Side chains at the interface of a minibinder and arsenate reductase

The surface that the binder covered on bacterial arsenate reductase was a patch of loops and adjoining helices. It was rich in lysine and arginine, with serines, threonines and a few hydrophobic side chains lying among the charges. The structures and binding effects described here all came from computation rather than measurement, and they may be mistaken.

The target had this sequence: MLLICYPKCSTCQKAKKWLDGKDIAYTERNIAEENPTYEELKEWYEKSGLPLKKFFNTSGLLYKSMQLKDKLPGMGEEEQLKLLATDGMLVKRPLVVDGDTVLTGFREVEWTEKLLS

The starting design, a minibinder of 93 residues, read: GPFEGYTLREVIEWYEEYLRDPDIEFTEDFAEDFLEIFLEALLLFRDRGLLSTRDVERIFRRMHRKLKRVVAGDPAVSREAEEVLAFFIDFIQ

Structure prediction before any mutation:
Amino acid sequence: MLLICYPKCSTCQKAKKWLDGKDIAYTERNIAEENPTYEELKEWYEKSGLPLKKFFNTSGLLYKSMQLKDKLPGMGEEEQLKLLATDGMLVKRPLVVDGDTVLTGFREVEWTEKLLS
Amino acid sequence: GPFEGYTLREVIEWYEEYLRDPDIEFTEDFAEDFLEIFLEALLLFRDRGLLSTRDVERIFRRMHRKLKRVVAGDPAVSREAEEVLAFFIDFIQ
């Protein structure tokens, strides 16, 4: 299981405490130091079944300062994937990749269903 | 970092604009994400020596109160915002 986090993200710490409390092993990756590549994002998006918007850190400063709320509807999926690859701070965290399971953001009910069932 | 080149005042103003934007829907998920990312910004200013822990808590509680007023008409979102407060305050310490 790959867990992609940012050290200052309190939700990431909540997710790690939950994983540790369930004795789930994971490899942690710093999203700012080793941001997701275009190839990784494309694969994870296609496997996840999630809307591509779920991969964006929509409350983040970069999202707001780049006016992505207004620009994303006019962007194709390839353009959005390339944009996400430019800066890890644009990507929603925590991000879990475990086989074909891809989760963005920590929700205890969803993570219980997808990771413990 | 994403907040380098911005003052604390500018960052606070950017997040206050979210609260006033009629096109932003504050769902339970977005309300929690809003608070998390705002706290992240405050902690980066604290790491730079620009805020004390007490300053972070005071400023965070003020933004939380503003969010609660915005979402007061949606009981599920208001409850979520209130329920996560204790977690975020503890994380500040």

Binder helix 1 lay against target L61, K64 and S65. Helix 2 ran past the target loop around S59 and the stretch from K8 to T11, while helix 4 brought phenylalanines up to target S10, Q13 and K14. Each round altered the binder and was compared with the best design so far, which we will call the reference.

Round 1 made the substitution F34E in helix 2, where the phenylalanine had only grazed target S59. Predicted affinity was lower, and the starting design remained the reference. The variant could not be placed reliably on the target, so no contacts explained the loss. Perhaps the ring had supported the binder's own fold in a way that a charged side chain could not.

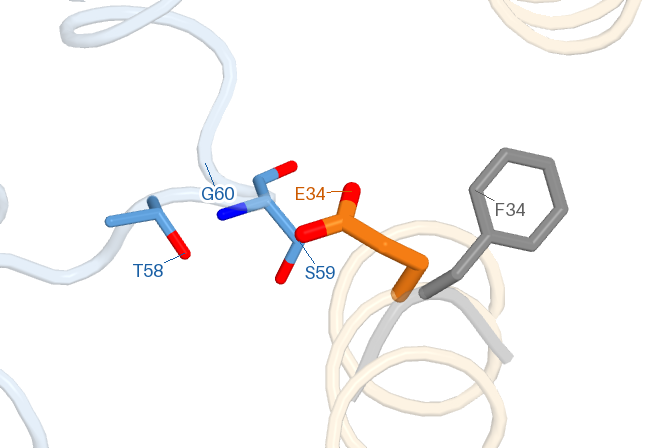
F34E, overlaid on the earlier design's pose near target T58, S59 and G60, with the old side chain gray, the new one orange and target residues blue. Throughout, dashed lines are the polar contacts of just the one model drawn; a bond that most other predictions lack is treated as absent in the text.

Round 2 shortened two side chains of helix 2 with E32D/I37V. Binder E32 had formed a salt bridge with target K14, and I37 had rested on target S59. The modelled interaction was about as strong as before, and the pair was dropped. The aspartate found no lasting partner, while the valine touched target S59 and G60. Either both changes mattered little or their effects cancelled.

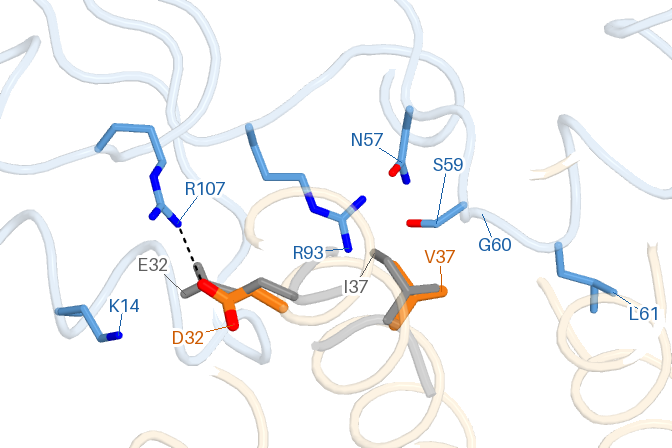
E32D/I37V, with target residues including K14, S59 and G60.

In round 3, I37N put an amide in place of that same isoleucine against target S59. Predicted affinity was far higher, and this variant became the reference. The asparagine lay against target S59 and G60 and hydrogen-bonded to N57 and S59. Elsewhere, binder D29 gained a salt bridge to target K92. This polar loop probably rewarded a hydrogen-bonding partner, a role that neither isoleucine nor valine could fill.

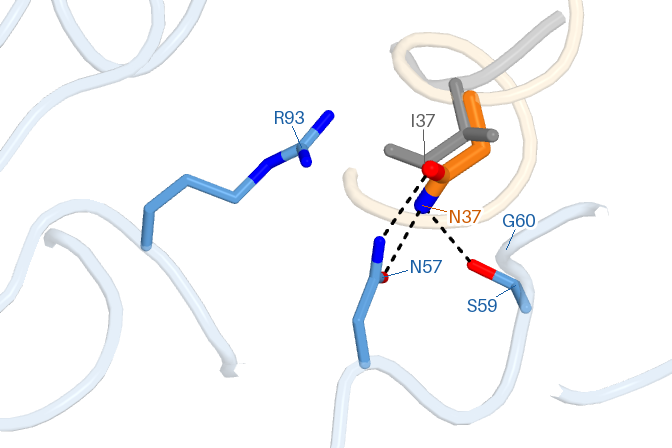
I37N beside target N57, S59, G60 and R93.

Round 4 tried A41V, one turn along helix 2, where the alanine now touched target L61. By the score the two designs were level, so alanine stayed. Valine met the same leucine, and its extra carbons apparently added little to an existing contact.

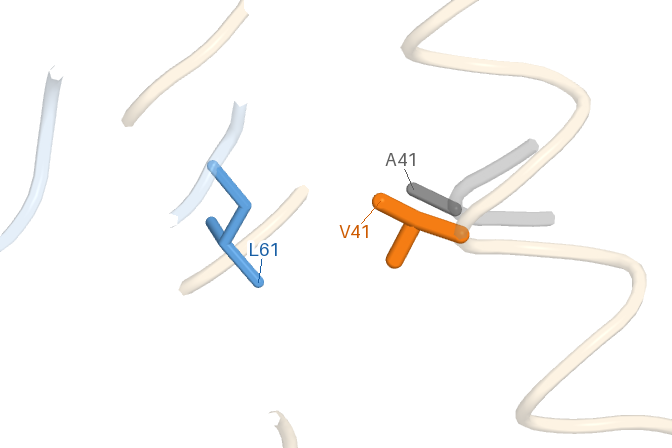
A41V next to target L61.

Round 5 moved to the binder's opening loop with P2N, replacing a proline that lay against target L62 in the reference. The substitution was computed to be roughly neutral and was not kept. Asparagine made no persistent contact, which suggested that little depended on this edge of the interface.

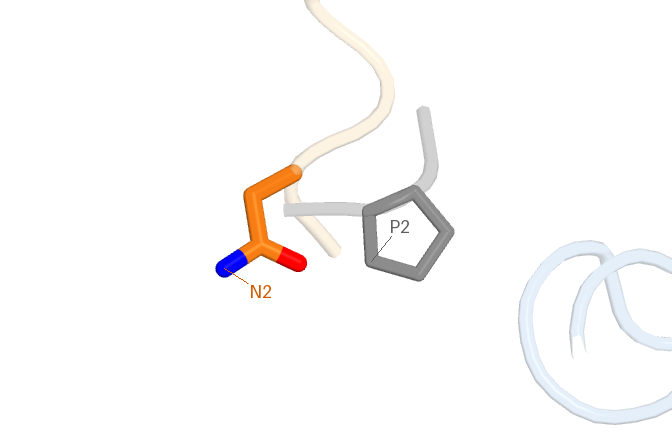
P2N, with the old binder overlaid on the new pose and no target residue near enough to draw.

The substitution in round 6 was E40W, in helix 2. The glutamate had leaned on target Y6 and formed a salt bridge with target R93. The modelled interaction got weaker, and the reference stood. Tryptophan still touched target Y6 and also reached M89, but it could not form the salt bridge. The added hydrophobic contact seemed a poor exchange for the charge pair.

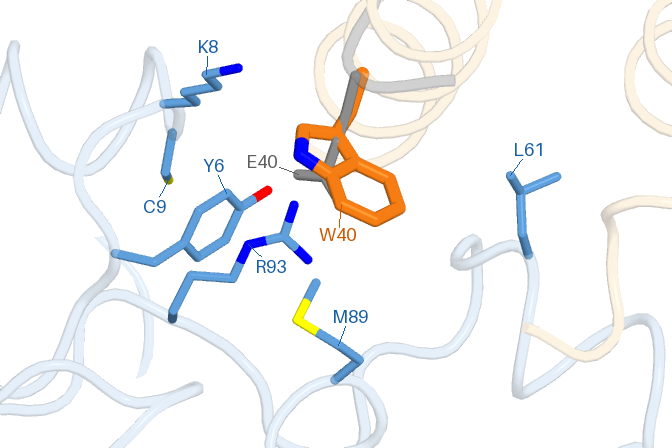
E40W among target residues including Y6, M89 and R93.

Round 7 turned to helix 4 with F87N, at a ring that had spread across target S10, Q13, K14 and K17. This variant underperformed in silico and was set aside. Asparagine hydrogen-bonded to the side chain and backbone of target S10, but the broader packing disappeared, and binder F88 lost its contact with that serine. New hydrogen bonds, which compete with water, were probably worth less here than the surface the ring had covered.

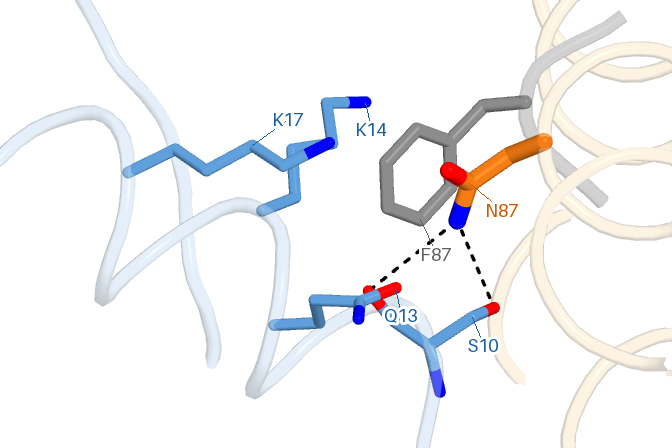
F87N facing target S10, Q13, K14 and K17.

Round 8 introduced two serines through W14S/E36S. In helix 1, the tryptophan had covered target L61, K64 and S65. In helix 2, the glutamate had touched target C9 and paired with R93. The modelled interaction got much stronger, and both substitutions entered the reference. Binder S14 touched only target K64, whereas S36 hydrogen-bonded to the side chains and backbone of target S10 and T11. A small hydroxyl plausibly suited the start of that target helix, where backbone groups lay exposed, although this round could not divide the credit between the substitutions.

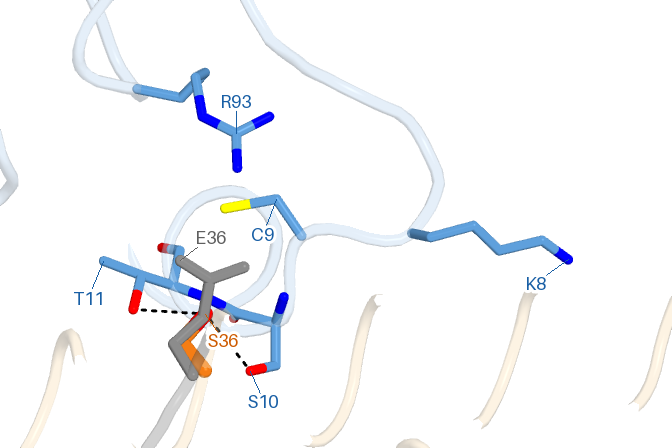
E36S near target K8, C9, S10, T11 and R93.

In round 9 came P22E/F30K. The proline sat in a binder loop with no regular target partner, and the phenylalanine in helix 2 lay on target S59. Predicted affinity hardly moved, so neither was adopted. The glutamate also went unpartnered, while the lysine hydrogen-bonded to target T58 and S59. Binder D33 and S36 lost backbone-mediated hydrogen bonds with the target, which may have offset that gain.

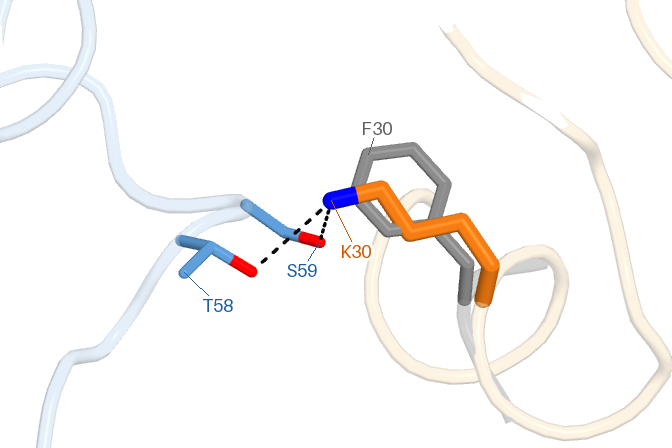
F30K alongside target T58 and S59.

Round 10 tested F3T in the opening loop, where the ring had rested against target L61. The variant outperformed the reference in silico and took its place. Threonine only brushed the leucine, and nothing new appeared elsewhere, so the contacts did not explain the gain. One possibility was that a small polar residue sat more comfortably in this loop.

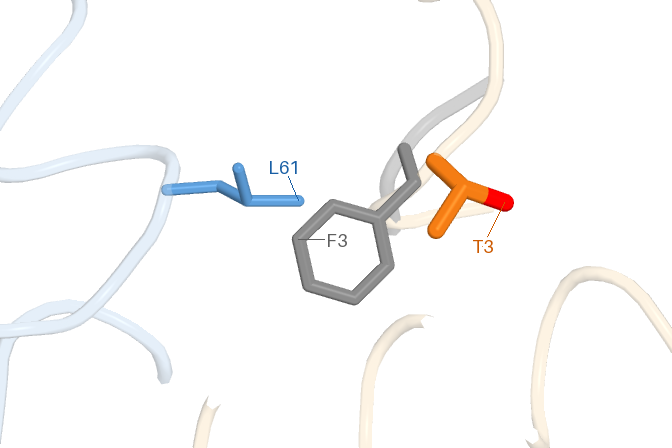
F3T near target L61.

Round 11 reversed a charge in helix 2 with D47R, at an aspartate that had been paired with target K8. The change was computed to be unfavorable, and aspartate was retained. Arginine found no stable contact. The likely cost was the lost salt bridge, perhaps compounded by repulsion from the lysine.

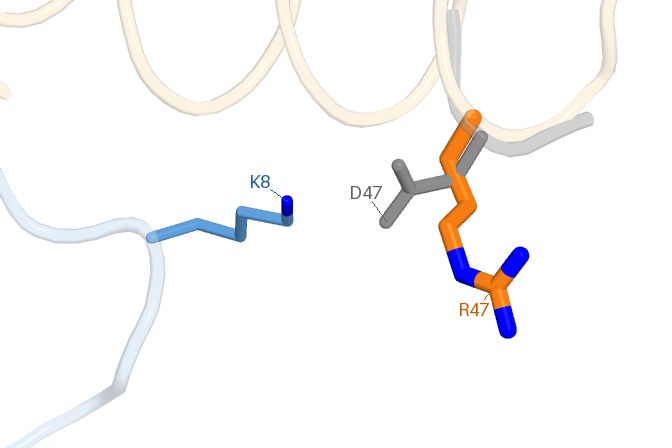
D47R opposite target K8.

Round 12 made S36L, exchanging the serine that hydrogen-bonded to target S10 and T11, including the backbone of T11. Predicted affinity was far lower, and the reference held. Leucine pressed against the same two residues without bonding to either. Because this substitution came alone, it gave direct support to the idea that the position needed a small polar side chain.

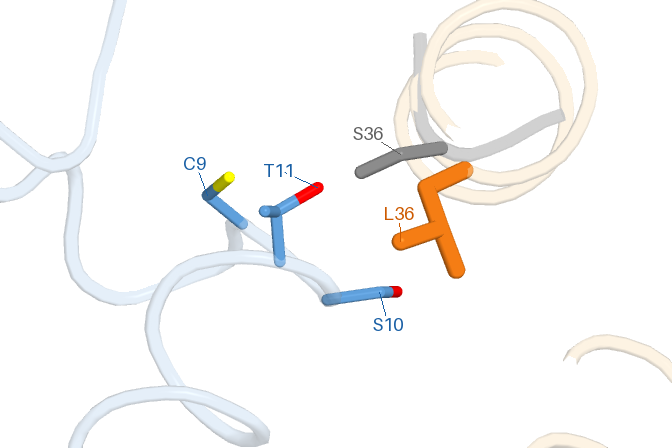
S36L beside target C9, S10 and T11.

Round 13 combined Y18H/S36F. The tyrosine in helix 1 had hydrogen-bonded to the backbone of target T58 and lain against S59 and K64, while the serine had bonded to target S10 and T11. By the score the pair was greatly inferior, and it was discarded. Histidine kept the packing but bonded to target K64 instead of T58. Phenylalanine, like leucine, made contact without hydrogen bonds. Losing the serine could have accounted for the drop, so the effect of histidine remained unknown.

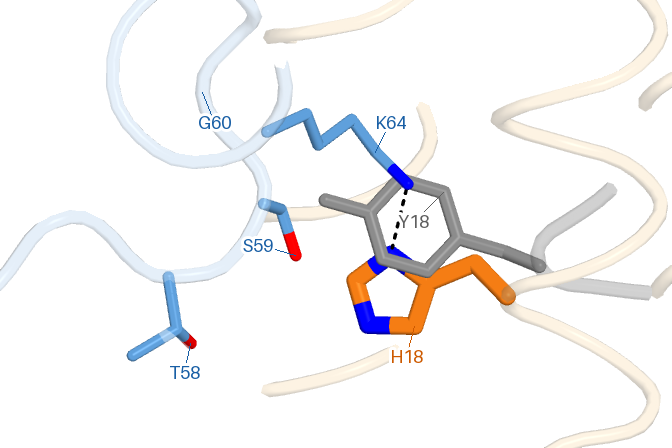
Y18H with target T58, S59, G60 and K64.

Round 14 added a hydroxyl in helix 4 through F88Y, on a ring that had touched target S10 and K14. The modelled interaction weakened, so phenylalanine stayed. Tyrosine kept target S10 and hydrogen-bonded to T11, but it let go of K14, and binder S14, I24 and F30 also lost contacts. Accommodating the hydroxyl may have shifted the binder enough to loosen packing elsewhere.

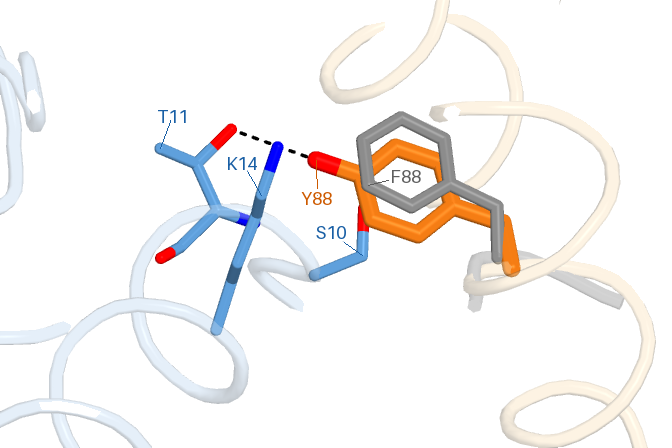
F88Y near target S10, T11 and K14.

Round 15 brought S14M/E28L. Binder S14 had touched target K64, and E28 in helix 2 had just skimmed target R107. The variant performed much like the reference in silico and was not carried forward. Leucine had no consistent partner, while methionine reached target L61, K64 and S65, as the original tryptophan had. Unless the two substitutions masked each other, covering more of that target helix brought little benefit.

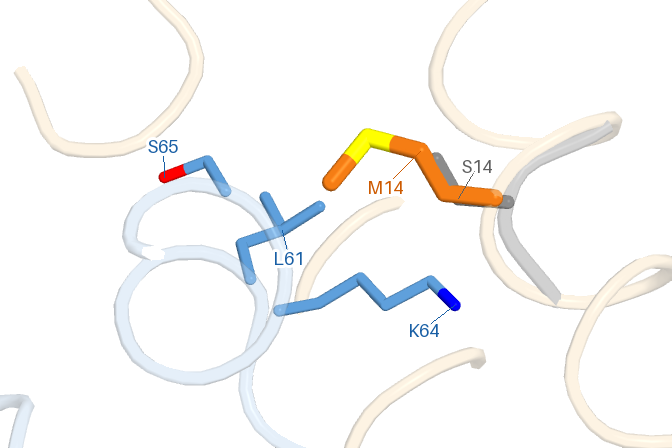
S14M against target L61, K64 and S65.

In round 16 the pair was L44T/F88Y. The leucine in helix 2 had lain along target K8, and the phenylalanine against target S10 and K14. Predicted affinity was lower, leaving the reference unchanged. Threonine preserved the contact with target K8, and tyrosine again traded target K14 for a hydrogen bond to T11. Since F88Y had been unfavorable alone, it was the likelier cause, and L44T did not rescue it.

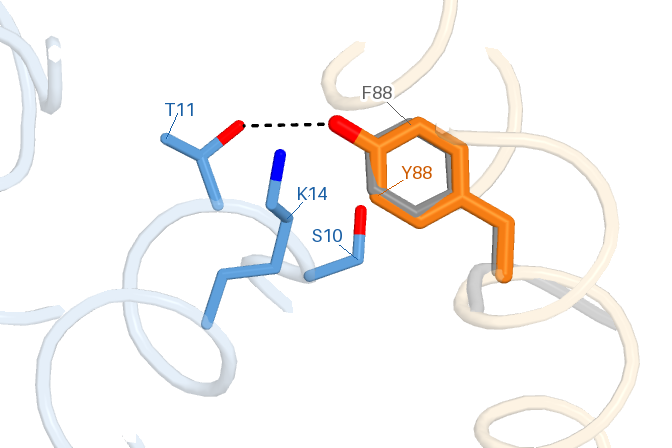
F88Y in the paired variant, with target S10, T11 and K14.

Round 17 exchanged an amide for a carboxylate with N37D. In the reference, the asparagine hydrogen-bonded to target N57, S59 and R93. The variant was inferior by the score and was rejected. Aspartate kept a bond to target S59, touched G60 and formed a salt bridge with R93, but lost N57. Even beside an arginine, the site seemed to prefer an amide, which could donate hydrogen bonds as well as accept them.

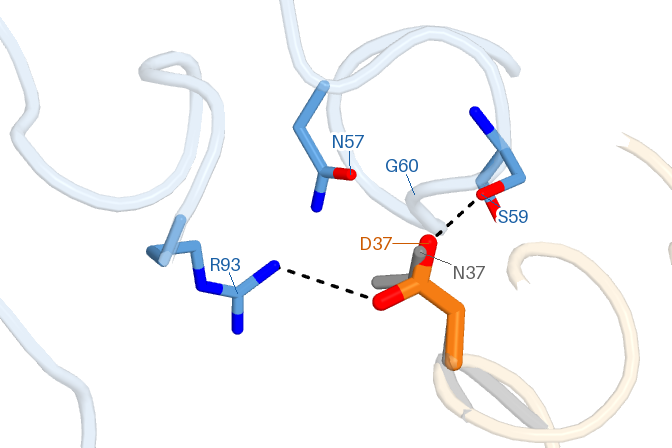
N37D among target N57, S59, G60 and R93.

Round 18 tried E80F in helix 4, where the glutamate had no settled target contact in the reference. Predicted affinity was essentially unchanged, and glutamate remained. The ring only glanced off target K14, probably lying too far out to bury useful surface.

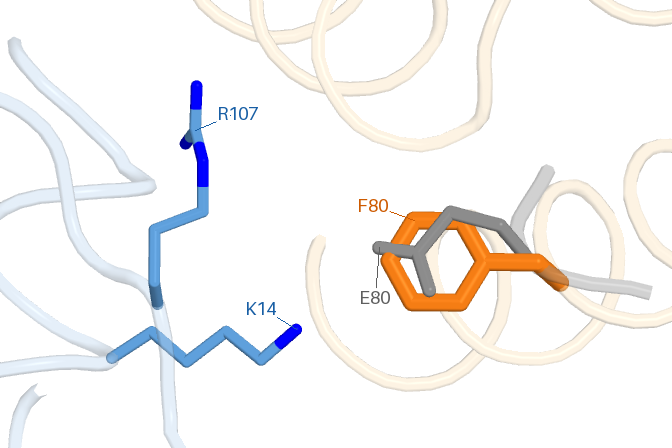
E80F with target K14 and R107.

The best design overall was therefore the reference from round 10, which carried F3T/W14S/E36S/I37N. Its predicted affinity was far higher than that of the starting design, and its interface was modelled with confidence.

Its sequence was: GPTEGYTLREVIESYEEYLRDPDIEFTEDFAEDFLSNFLEALLLFRDRGLLSTRDVERIFRRMHRKLKRVVAGDPAVSREAEEVLAFFIDFIQ

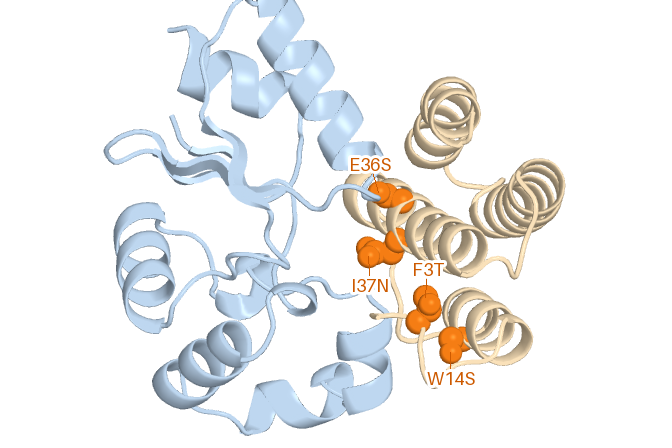
The whole final complex, with the target pale blue, the binder pale orange and the side chains that differ from the start as orange spheres.

What the predictions favored against this target was, above all, compact neutral polar side chains in the middle of binder helix 2. Serine at position 36 bonded to target S10 and T11, and asparagine at 37 bonded to target N57, S59 and R93. Around them, the predictions favored acids facing positive charges, with binder E40 opposite target R93 and binder D47 opposite target K8. In helix 4 they favored phenylalanine at 87 and 88, lying over the target helix that began at S10. Binder Y15 and Y18 also bonded to the target backbone, though neither was tested alone.

The changes to avoid, by the same predictions, were bulky hydrophobic residues at binder position 36, an aliphatic or acidic residue at 37, loss of the salt bridges at 40 and 47, and trading aromatic packing at 87 or 88 for a hydrogen bond. Threonine was preferred to phenylalanine at 3, and phenylalanine to glutamate at 34, for reasons the contacts did not reveal. Positions 2, 41 and 80 were indifferent to the substitutions tried. Extra contact alone did not reliably raise predicted affinity, and the largest gains came in rounds that set a small polar side chain against several polar groups of the target.